# Refining a nanobody against a DUF6527 family protein

How can a binder grip a surface where greasy side chains lie among charged ones? This site, on a DUF6527 family protein from Actinomycetes, mixes isoleucine, methionine and phenylalanine with lysine, arginine and glutamate. A partner has to cover the nonpolar patches without stranding charges or backbone groups away from water.

Target sequence, possibly one domain of the protein: MKEFEKIEIVERFPQGDNFKHGVLYYNKVIRMLKYFCPCGKCEQKEALAIADTFDRAQRLWSLEINEGKATVQASVGSGNQCKSHYFIQDNVIL

Starting nanobody, 118 residues: QVQLVESGGGLVQAGGSLRLSCVVSGSVSSIYAMGWYRQAPGKQRELVAAINFFGRISYVDSVKGRFTISKDNAKKTVYLQMNSLKPEDTADYFCNLEEYGSGTDDVWGQGTQVTVSS

The two are predicted to dock like this:
């Protein structure tokens, strides 16, 4: 079972090689969570719009950070080639 | 393919005003946010102002009350009205577009230079 190493709260996403695998980036300015897909094979990024309440129809997620660990409501269904589907709970990929 | 083209930069005296425009061209289906960033020589690119899909607007403290971000959805354009310009506002100003979903990367414009003389 994989987990993310950490969540970093930023005002600008890192560019190029500064954007690291295994790190969740939360841009608090635009309320977006961005990270490399955890599947380990597609090498593409996911970008989730964060709102106060999860709304599947509008493709909105909610984010809770407790003791430096992120929990996302609800599941993430990747549109990448890998077609990954997972949950993120306290940085753990389920 | 999405492209951003900035315009409206130039030389202005301190206390003056400029309005920057950023036109989105190409096929765009998933715009989440647009913003203005600036970069002075030798410095990292920093946030100036951003507006997201829900209308949430954020400014860096140093421009609050002086700069206003707005959008015109019909023209696919985001604006930055810059009033009461100071020499420290001198920088290249870049438009940024964030899409949401899988396999996305942000898009940057080429930049437009703003020079504020004292």
């Amino acid at each position: 079972m994989k987990e993310f190493e950490k969540i970093e709260i930023v005002e600008r996403f890192p560019q190029g090689d500064n954007f690291k695998h295994g790190v969740l980036y939360y841009n608090k300015v635009i309320r977006m969570l961005k990270y490399f897909c955890p599947c380990g094979k597609c090498e593409q990024k996911e970008a989730l719009a964060i709102a106060d309440t999860f709304d599947r129809a509008q493709r909105l997620w909610s984010l809770e950070i407790n003791e430096g660990k992120a929990t996302v409501q609800a599941s993430v269904g990747s549109g990448n080639q890998c077609k990954s589907h997972y949950f993120i709970q306290d940085n753990v990929i389920l | 393919q999405v492209q951003l083209v900035e315009s409206g930069g130039g030389l202005v005296q301190a206390g003056g005003s400029l309005r920057l425009s950023c036109v989105v061209s190409g096929s765009v289906s998933s715009i989440y946010a647009m913003g203005w960033y600036r970069q002075a020589p030798g410095k990292q690119r920093e946030l100036v102002a951003a507006i997201n899909f829900f209308g949430r607007i954020s400014y860096v403290d140093s421009v609050k009350g002086r700069f206003t971000i707005s959008k015109d959805n019909a023209k696919k354009t985001v604006y930055l009205q810059m009033n009461s310009l100071k020499p420290e506002d001198t920088a290249d100003y870049f438009c940024n577009l964030e899409e949401y979903g899988s396999g996305t990367d942000d898009v940057w414009g080429q930049g437009t230079q703003v020079t504020v003389s004292s």

Every structure here was predicted, and every change in binding came from a computational model, with nothing measured. Numbering runs sequentially along each chain, not by an antibody scheme.

In the starting model, binder Y32 and A33 in CDR1 and N52 in CDR2 gathered around target I30. In CDR3, binder E98 and D105 formed salt bridges with target K34 and K45, respectively. Each variant was made from the running best, initially this design, and compared with it. Changes always refer to the binder.

## 1. N52F/R56Y/G103N/D105E

As I read the prediction, N52F/R56Y/G103N/D105E was a loss for binding. The variant could not be placed reliably on the target. In the starting design, binder N52 and G103 had hydrogen-bonded to the backbone of target I30 and K45, while R56 lay against target R31. Phenylalanine cannot make asparagine's side-chain bond, and glutamate moves the charge at 105 outward, but no single change could be blamed.

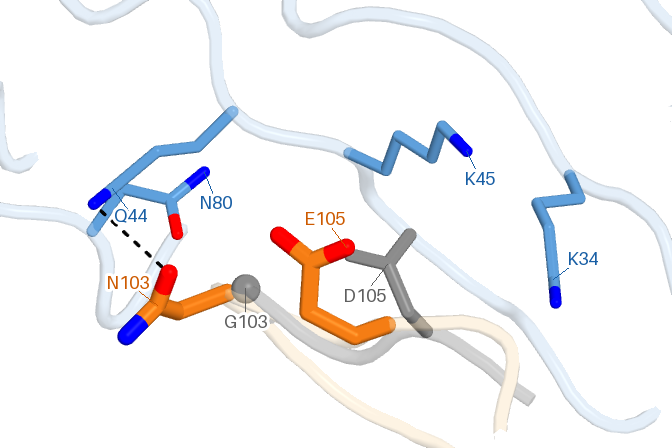
G103N and D105E near target K34, Q44, K45 and N80, with old side chains gray, new ones orange and target residues blue. In every panel, a dashed line is a polar contact in that particular model; only those that persist from model to model count as bonds in the text.

## 2. N52I

The predicted binding verdict on N52I was steady, and the starting design stayed. Binder N52 had hydrogen-bonded to the backbone of target I30, whereas isoleucine rested against that residue. The nonpolar contact apparently made up for the missing bond.

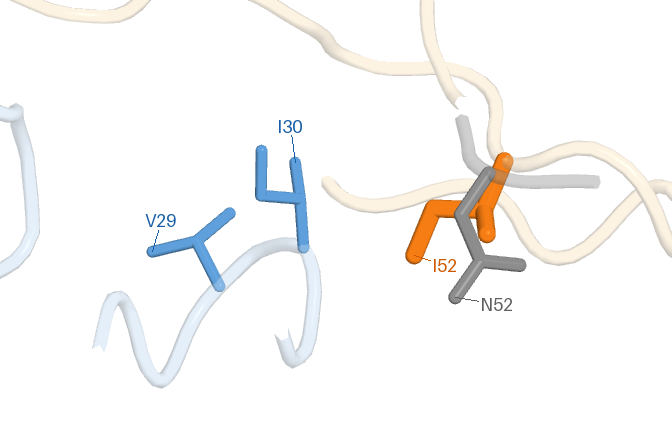
N52I beside target V29 and I30.

## 3. D106S

Once D106S was in the sequence, predicted affinity was much higher, and this variant became the running best. The CDR3 aspartate had hydrogen-bonded to target Q15; serine bonded to target K34 instead. That exchange alone hardly explains so large a gain. Possibly a small neutral residue was cheaper to shield from water, or eased repulsion in a loop already carrying the acidic E98 and D105.

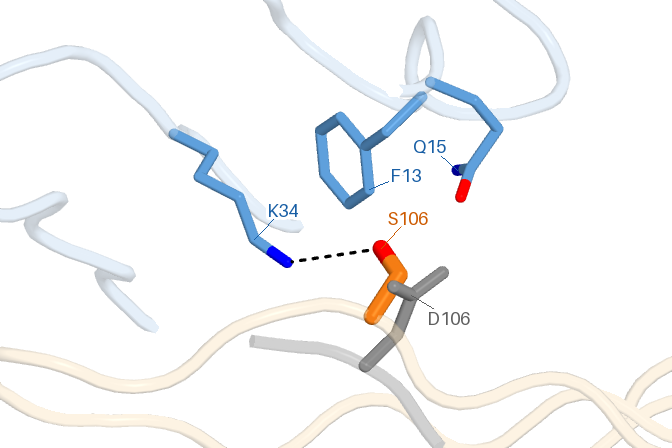
D106S with target F13, Q15 and K34.

## 4. N52L/R56F

Carrying N52L/R56F, the nanobody was predicted to bind far more weakly than the running best. Binder L52 traded the backbone bond to target I30 for nonpolar contact. F56 removed a positive charge from beside target R31, but only grazed that residue and V29. Binder F54 also left target L60, and S58 and W108 lost hydrogen bonds to target V29 and Q15, suggesting that the disturbance spread beyond the changed positions.

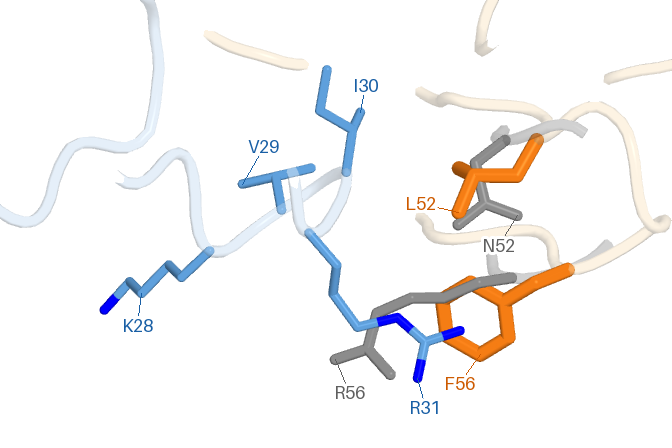
R56F and N52L alongside target K28, V29, I30 and R31.

## 5. F54R/R56W/G101D/G103N

For F54R/R56W/G101D/G103N, the computed consequence for complex formation was a gain, and all four changes were carried forward. In CDR2, R54 kept the old contact with target L60 and added a hydrogen bond to Q58. W56 lay against target V29 and R31, offering a broad ring where like charges had faced each other.

In CDR3, D101 gave up glycine's backbone bond to target A47 and found no lasting partner. N103 lost a bond to target N80 but engaged Q44 and still bonded to the K45 backbone. Elsewhere, binder F53 gained contact with target A49, while S102 lost its bonds to target E46 and G79. The credit belongs to the set, since no change was tested alone.

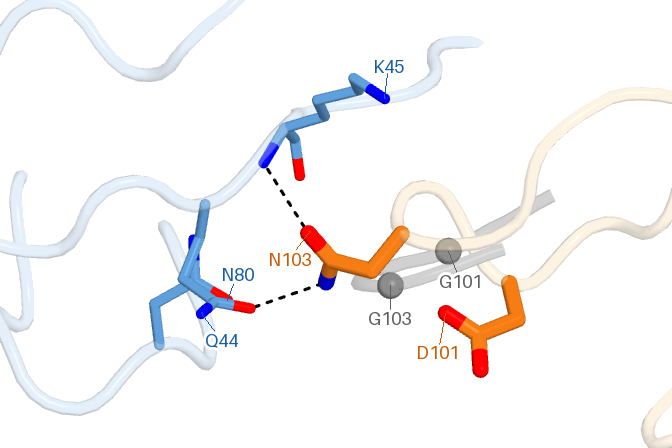
G103N and G101D near target Q44, K45 and N80, with the old binder laid onto the new pose.

## 6. S106I

To my eye, the model made S106I a loss for binding. In the running best, binder S106 now reached target Q15 through its backbone. Isoleucine kept that bond and added side-chain contact, but neighboring D105 lost its bond to the backbone of target G16. A bulkier, branched residue may have nudged the loop out of place, costing more than it added.

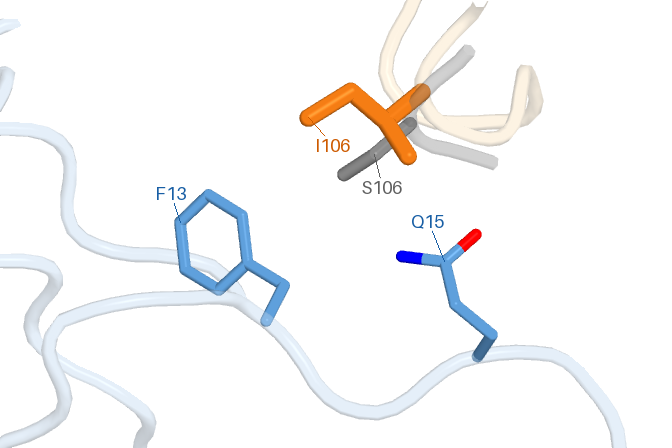
S106I next to target F13 and Q15.

## 7. Y32K/F53L/R54M/Y100L

The computed verdict on Y32K/F53L/R54M/Y100L was much worsened binding, with no trustworthy pose. Binder Y32 had bonded to the backbone of target I30 and R31 while covering I30, M32 and A49. Lysine would bring a charge to that nonpolar patch, a plausible cost. However, the variant also lost the F53 ring beside target A49, the R54 group that bonded to target Q58, and the lightly engaged Y100.

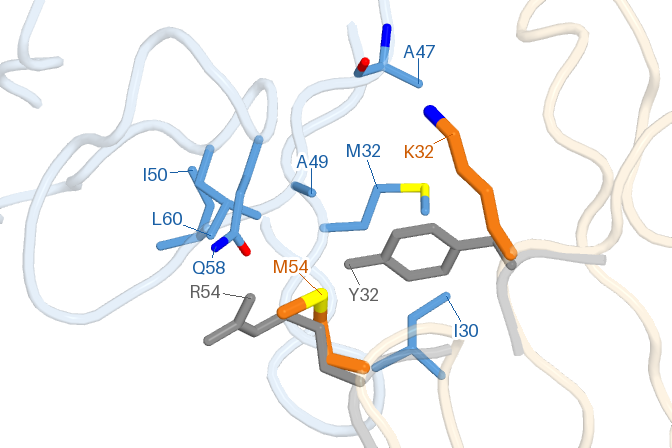
Y32K and R54M with target I30, M32, A47, A49, I50, Q58 and L60.

## 8. W56V/S58Y/S102I/N103F

With W56V/S58Y/S102I/N103F in place, modelled affinity was far lower. Binder V56 only brushed target R31, and Y58 touched target V29 without serine's bond to its backbone. I102 lost serine's hold on target K45, E46 and A47. F103 lay against target Q44 and K45 but bonded to neither. Exposed backbone needs polar partners, and these larger side chains seemingly could not substitute.

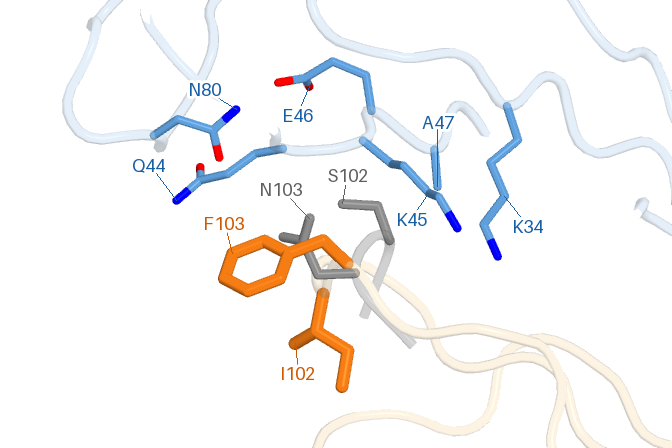
N103F and S102I near target K34, Q44, K45, E46, A47 and N80.

## 9. N52D/F53I/R54F/S106D

Bearing N52D/F53I/R54F/S106D, the design was expected to be a much weaker binder than the running best. Binder D52 lost the bond to the target I30 backbone and made little contact, while I53 no longer held target A49. F54 covered target A49 and L60 but dropped the bond to Q58. Although D106 added a bond to target Q15, it undid the serine change that had helped on its own, so it probably shared the blame.

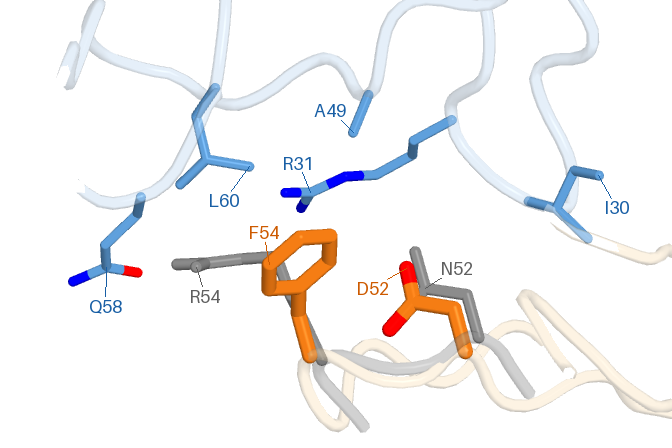
R54F and N52D with target I30, R31, A49, Q58 and L60.

## 10. W56K/Y100L/D105L/S106W

The predicted effect of W56K/Y100L/D105L/S106W on complex formation was a large loss. The nanobody adopted a different pose. Binder K56 bonded to the backbone of target H85, L100 skimmed target R56, L105 met target D55, and W106 lay against target F54, Q73 and A74. Removing the W56 ring and the D105 salt bridge to target K45 may have helped dislodge it, and the new contacts did not compensate.

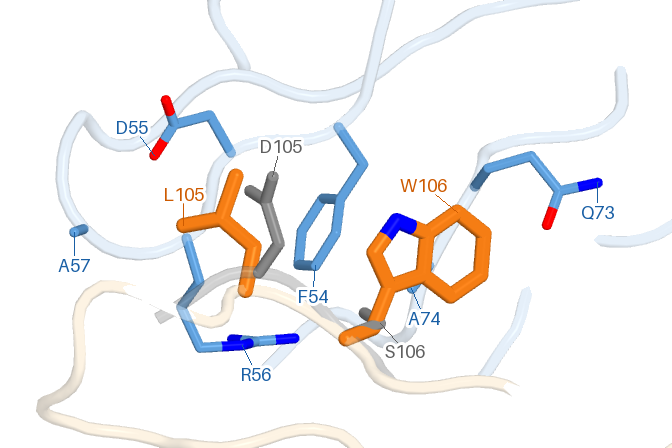
D105L and S106W among target F54, D55, R56, A57, Q73 and A74, with the old binder laid onto the new pose.

## 11. Y32Q/F53G/S58Y/Y100H

The way I see the prediction, Y32Q/F53G/S58Y/Y100H was a heavy loss for binding. No dependable complex emerged. The changes removed binder Y32 and F53 from around target A49, the S58 hydroxyl from beside target V29, and the loosely placed Y100. Glutamine can hydrogen-bond, but presumably could not supply tyrosine's flat nonpolar face.

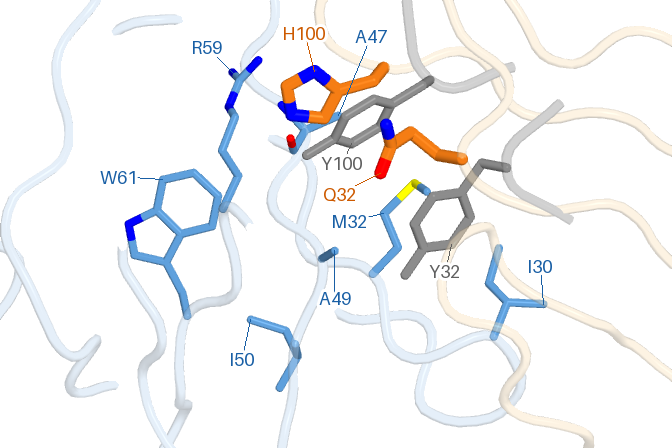
Y32Q and Y100H near target I30, M32, A47, A49, I50, R59 and W61.

## 12. E99L/Y100F

The modelled binding verdict on E99L/Y100F was improved, making this the running best. Binder L99 only grazed target M32, as glutamate had. F100 brushed target A47, where tyrosine had lightly touched A47, A49 and R59. These contacts do not explain the gain. Shedding a charge and a hydroxyl with no evident partners may have made CDR3 easier to bury, or altered its shape.

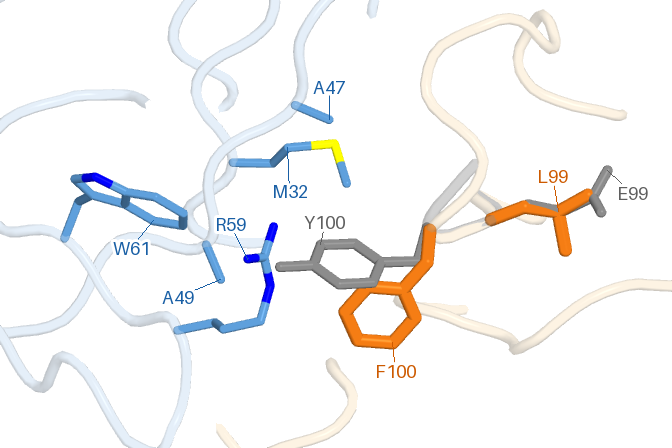
Y100F and E99L with target M32, A47, A49, R59 and W61.

## 13. A33W/S102Y

Once A33W/S102Y was introduced, computed affinity was much lower, and the pose was uncertain. Binder A33 had sat against target I30, while S102 fitted along target K45, E46 and A47 and bonded to the K45 backbone. Both were small residues in close contact, so either ring could have crowded the interface.

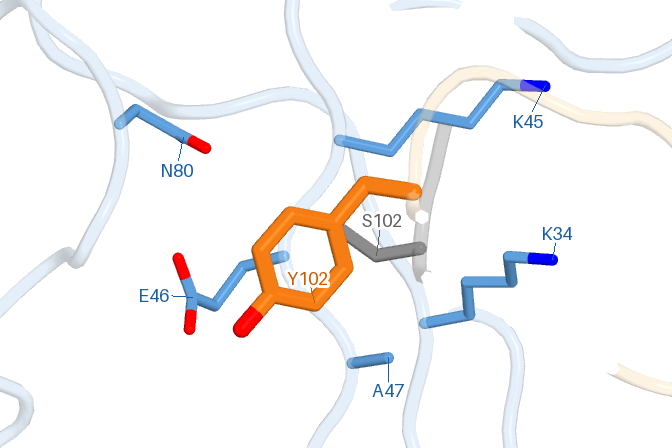
S102Y near target K34, K45, E46, A47 and N80.

## 14. Y32I/R54L/S102L/D105A

Carrying Y32I/R54L/S102L/D105A, the nanobody was predicted to be far weaker than the running best, and it found no convincing placement. Binder Y32, S102 and D105 had all bonded to target backbone, at I30 and R31, K45, and G16, respectively. Their aliphatic replacements have no side-chain groups for such bonds. R54L also altered the residue against target L60, so the cost could not be apportioned.

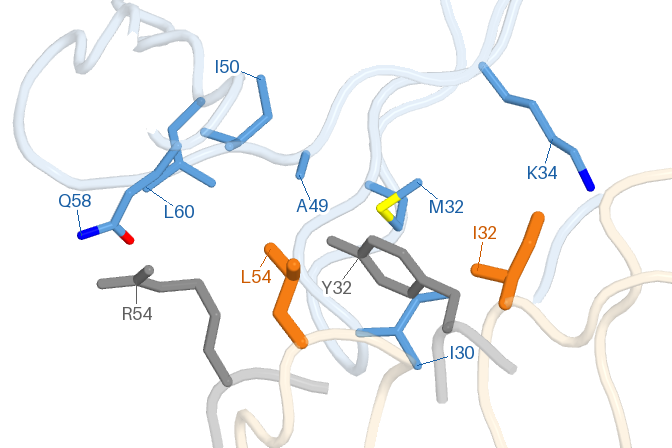
Y32I and R54L with target I30, M32, K34, A49, I50, Q58 and L60.

## 15. L99I/S102Y

For L99I/S102Y, the modelled consequence for complex formation was a loss. Binder I99 gave up leucine's faint contact with target M32. Y102 lay against target M32 and A47 and bonded through its backbone to K34, but abandoned K45 and E46. Binder Y37 gained contact with target E11, and D105 regained its salt bridge to target K45, without rescuing the variant. Since Y102 allowed a pose here, A33W was the likelier reason that variant 13 lacked one.

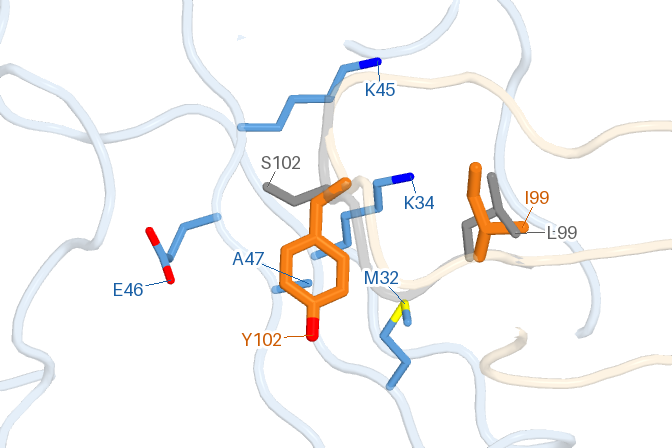
S102Y and L99I beside target M32, K34, K45, E46 and A47.

## 16. S58N/N103Y

As I read the model, S58N/N103Y was a setback for binding. Binder N58 reproduced serine's contacts with target V29. Y103 still engaged target Q44 but lost the bond to the K45 backbone. Binder N52, E98 and S102 also slipped from their snug contacts with target I30, M32 and E46, respectively. W56 reached target A51 and D105 paired with target K45, but these additions apparently did not offset the loosening.

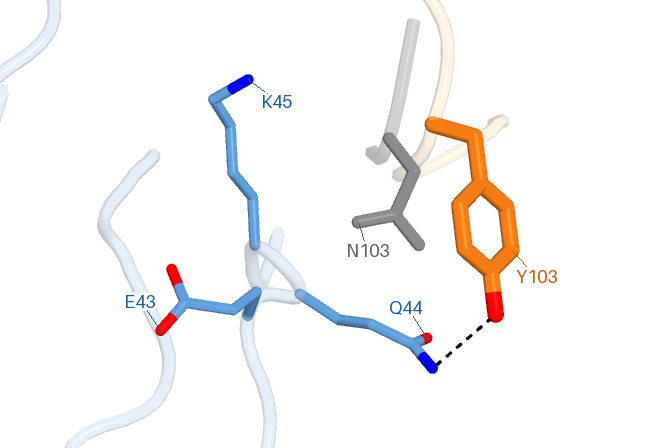
N103Y next to target E43, Q44 and K45.

## 17. A33V/E98Y/N103L/S106H

The predicted verdict on A33V/E98Y/N103L/S106H was sharply worsened binding, without a credible pose. Binder E98 had lain across target F13, I30 and M32 and paired with K34, and tyrosine cannot replace that charge. L103 also lacked the amide that had served target Q44 and K45. V33 and H106 added bulk near target I30 and Q15, leaving several possible causes.

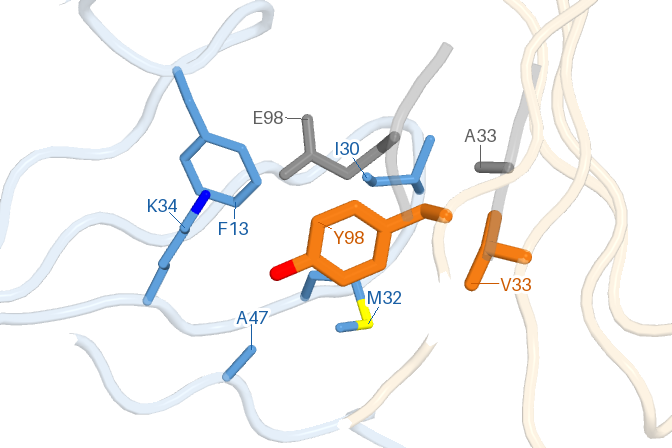
E98Y and A33V among target F13, I30, M32, K34 and A47.

## 18. A50V/R54I/S58D/D105K

With A50V/R54I/S58D/D105K in the sequence, expected affinity was far lower, and the binder's position was unresolved. Binder A50 had only skimmed target V29 and I30, and R54 had rested on target L60. D58 would put a charge where serine met target V29, while K105 would face target K45 with a like charge. Both are plausible penalties, though neither was isolated.

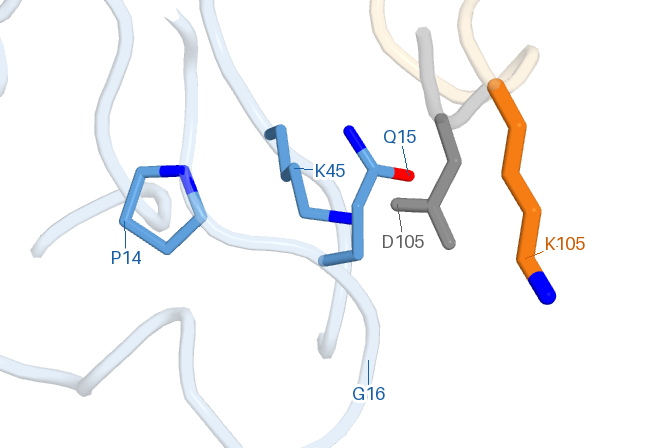
D105K near target P14, Q15, G16 and K45.

## 19. Y32L/W56Q/T104Y/S106N

Bearing Y32L/W56Q/T104Y/S106N, the design was modelled as a much weaker binder than the running best. The pose shifted. Binder L32 lost tyrosine's backbone bonds and moved to target F13, K34 and A47, while Q56 left target R31 for the I50 backbone. Y104 lost the bond to target K34, and N106 touched target Q15 without bonding. The shift also brought binder R54 close to the like charge of target R59. Losing Y32 may have let the interface slide.

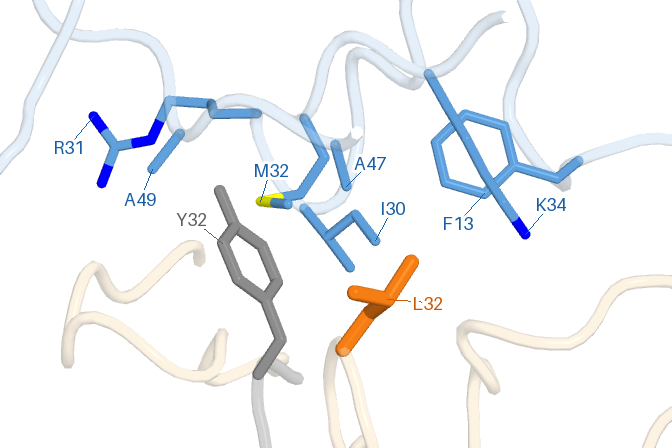
Y32L with target F13, I30, R31, M32, K34, A47 and A49.

## The best design

Variant 12 was the best overall, with a confidently modelled interface and much stronger predicted binding than the start. It carried F54R/R56W/E99L/Y100F/G101D/G103N/D106S.

Final sequence: QVQLVESGGGLVQAGGSLRLSCVVSGSVSSIYAMGWYRQAPGKQRELVAAINFRGWISYVDSVKGRFTISKDNAKKTVYLQMNSLKPEDTADYFCNLELFDSNTDSVWGQGTQVTVSS

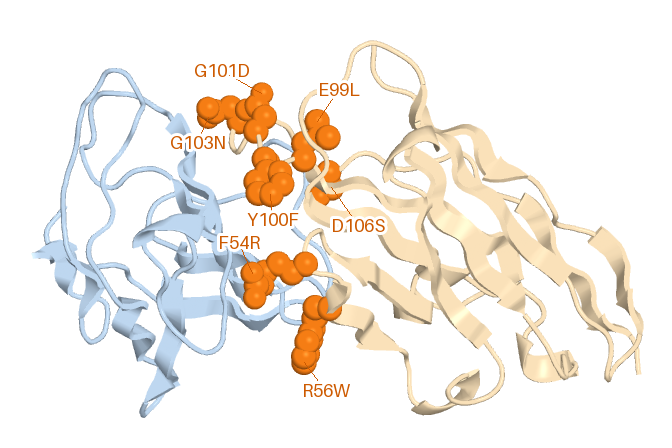
The whole final complex, with the target pale blue, the binder pale orange and side chains that differ from the start as orange spheres.

## What this target wants

At the center, the predictions favored binder Y32, whose ring covered target I30, M32 and A49 while it bonded to the target backbone. They also favored a small A33 and an acidic E98 paired with target K34. Every variant altering these positions fared much worse, although always alongside other changes.

In CDR2, the favored arrangement put aromatic F53 against target A49, long-chained R54 against target L60, and broad W56 against target R31. The small, polar S58 met the backbone of target V29. Position 52 accepted either asparagine or isoleucine beside target I30.

In CDR3, the predictions favored compact polar residues: S102 and N103 along target Q44 to A47, and D105 by target Q15 and G16. The clearest single lesson was at 106, where small, neutral serine outperformed both aspartate and isoleucine. Leucine and phenylalanine at 99 and 100 helped as a pair, despite little direct contact.

The predictions argued against bulk at 33, 102, 103 and 106, and against stripping polar partners from the target's exposed backbone. On this surface, an added contact was often worth less than the fit it disturbed.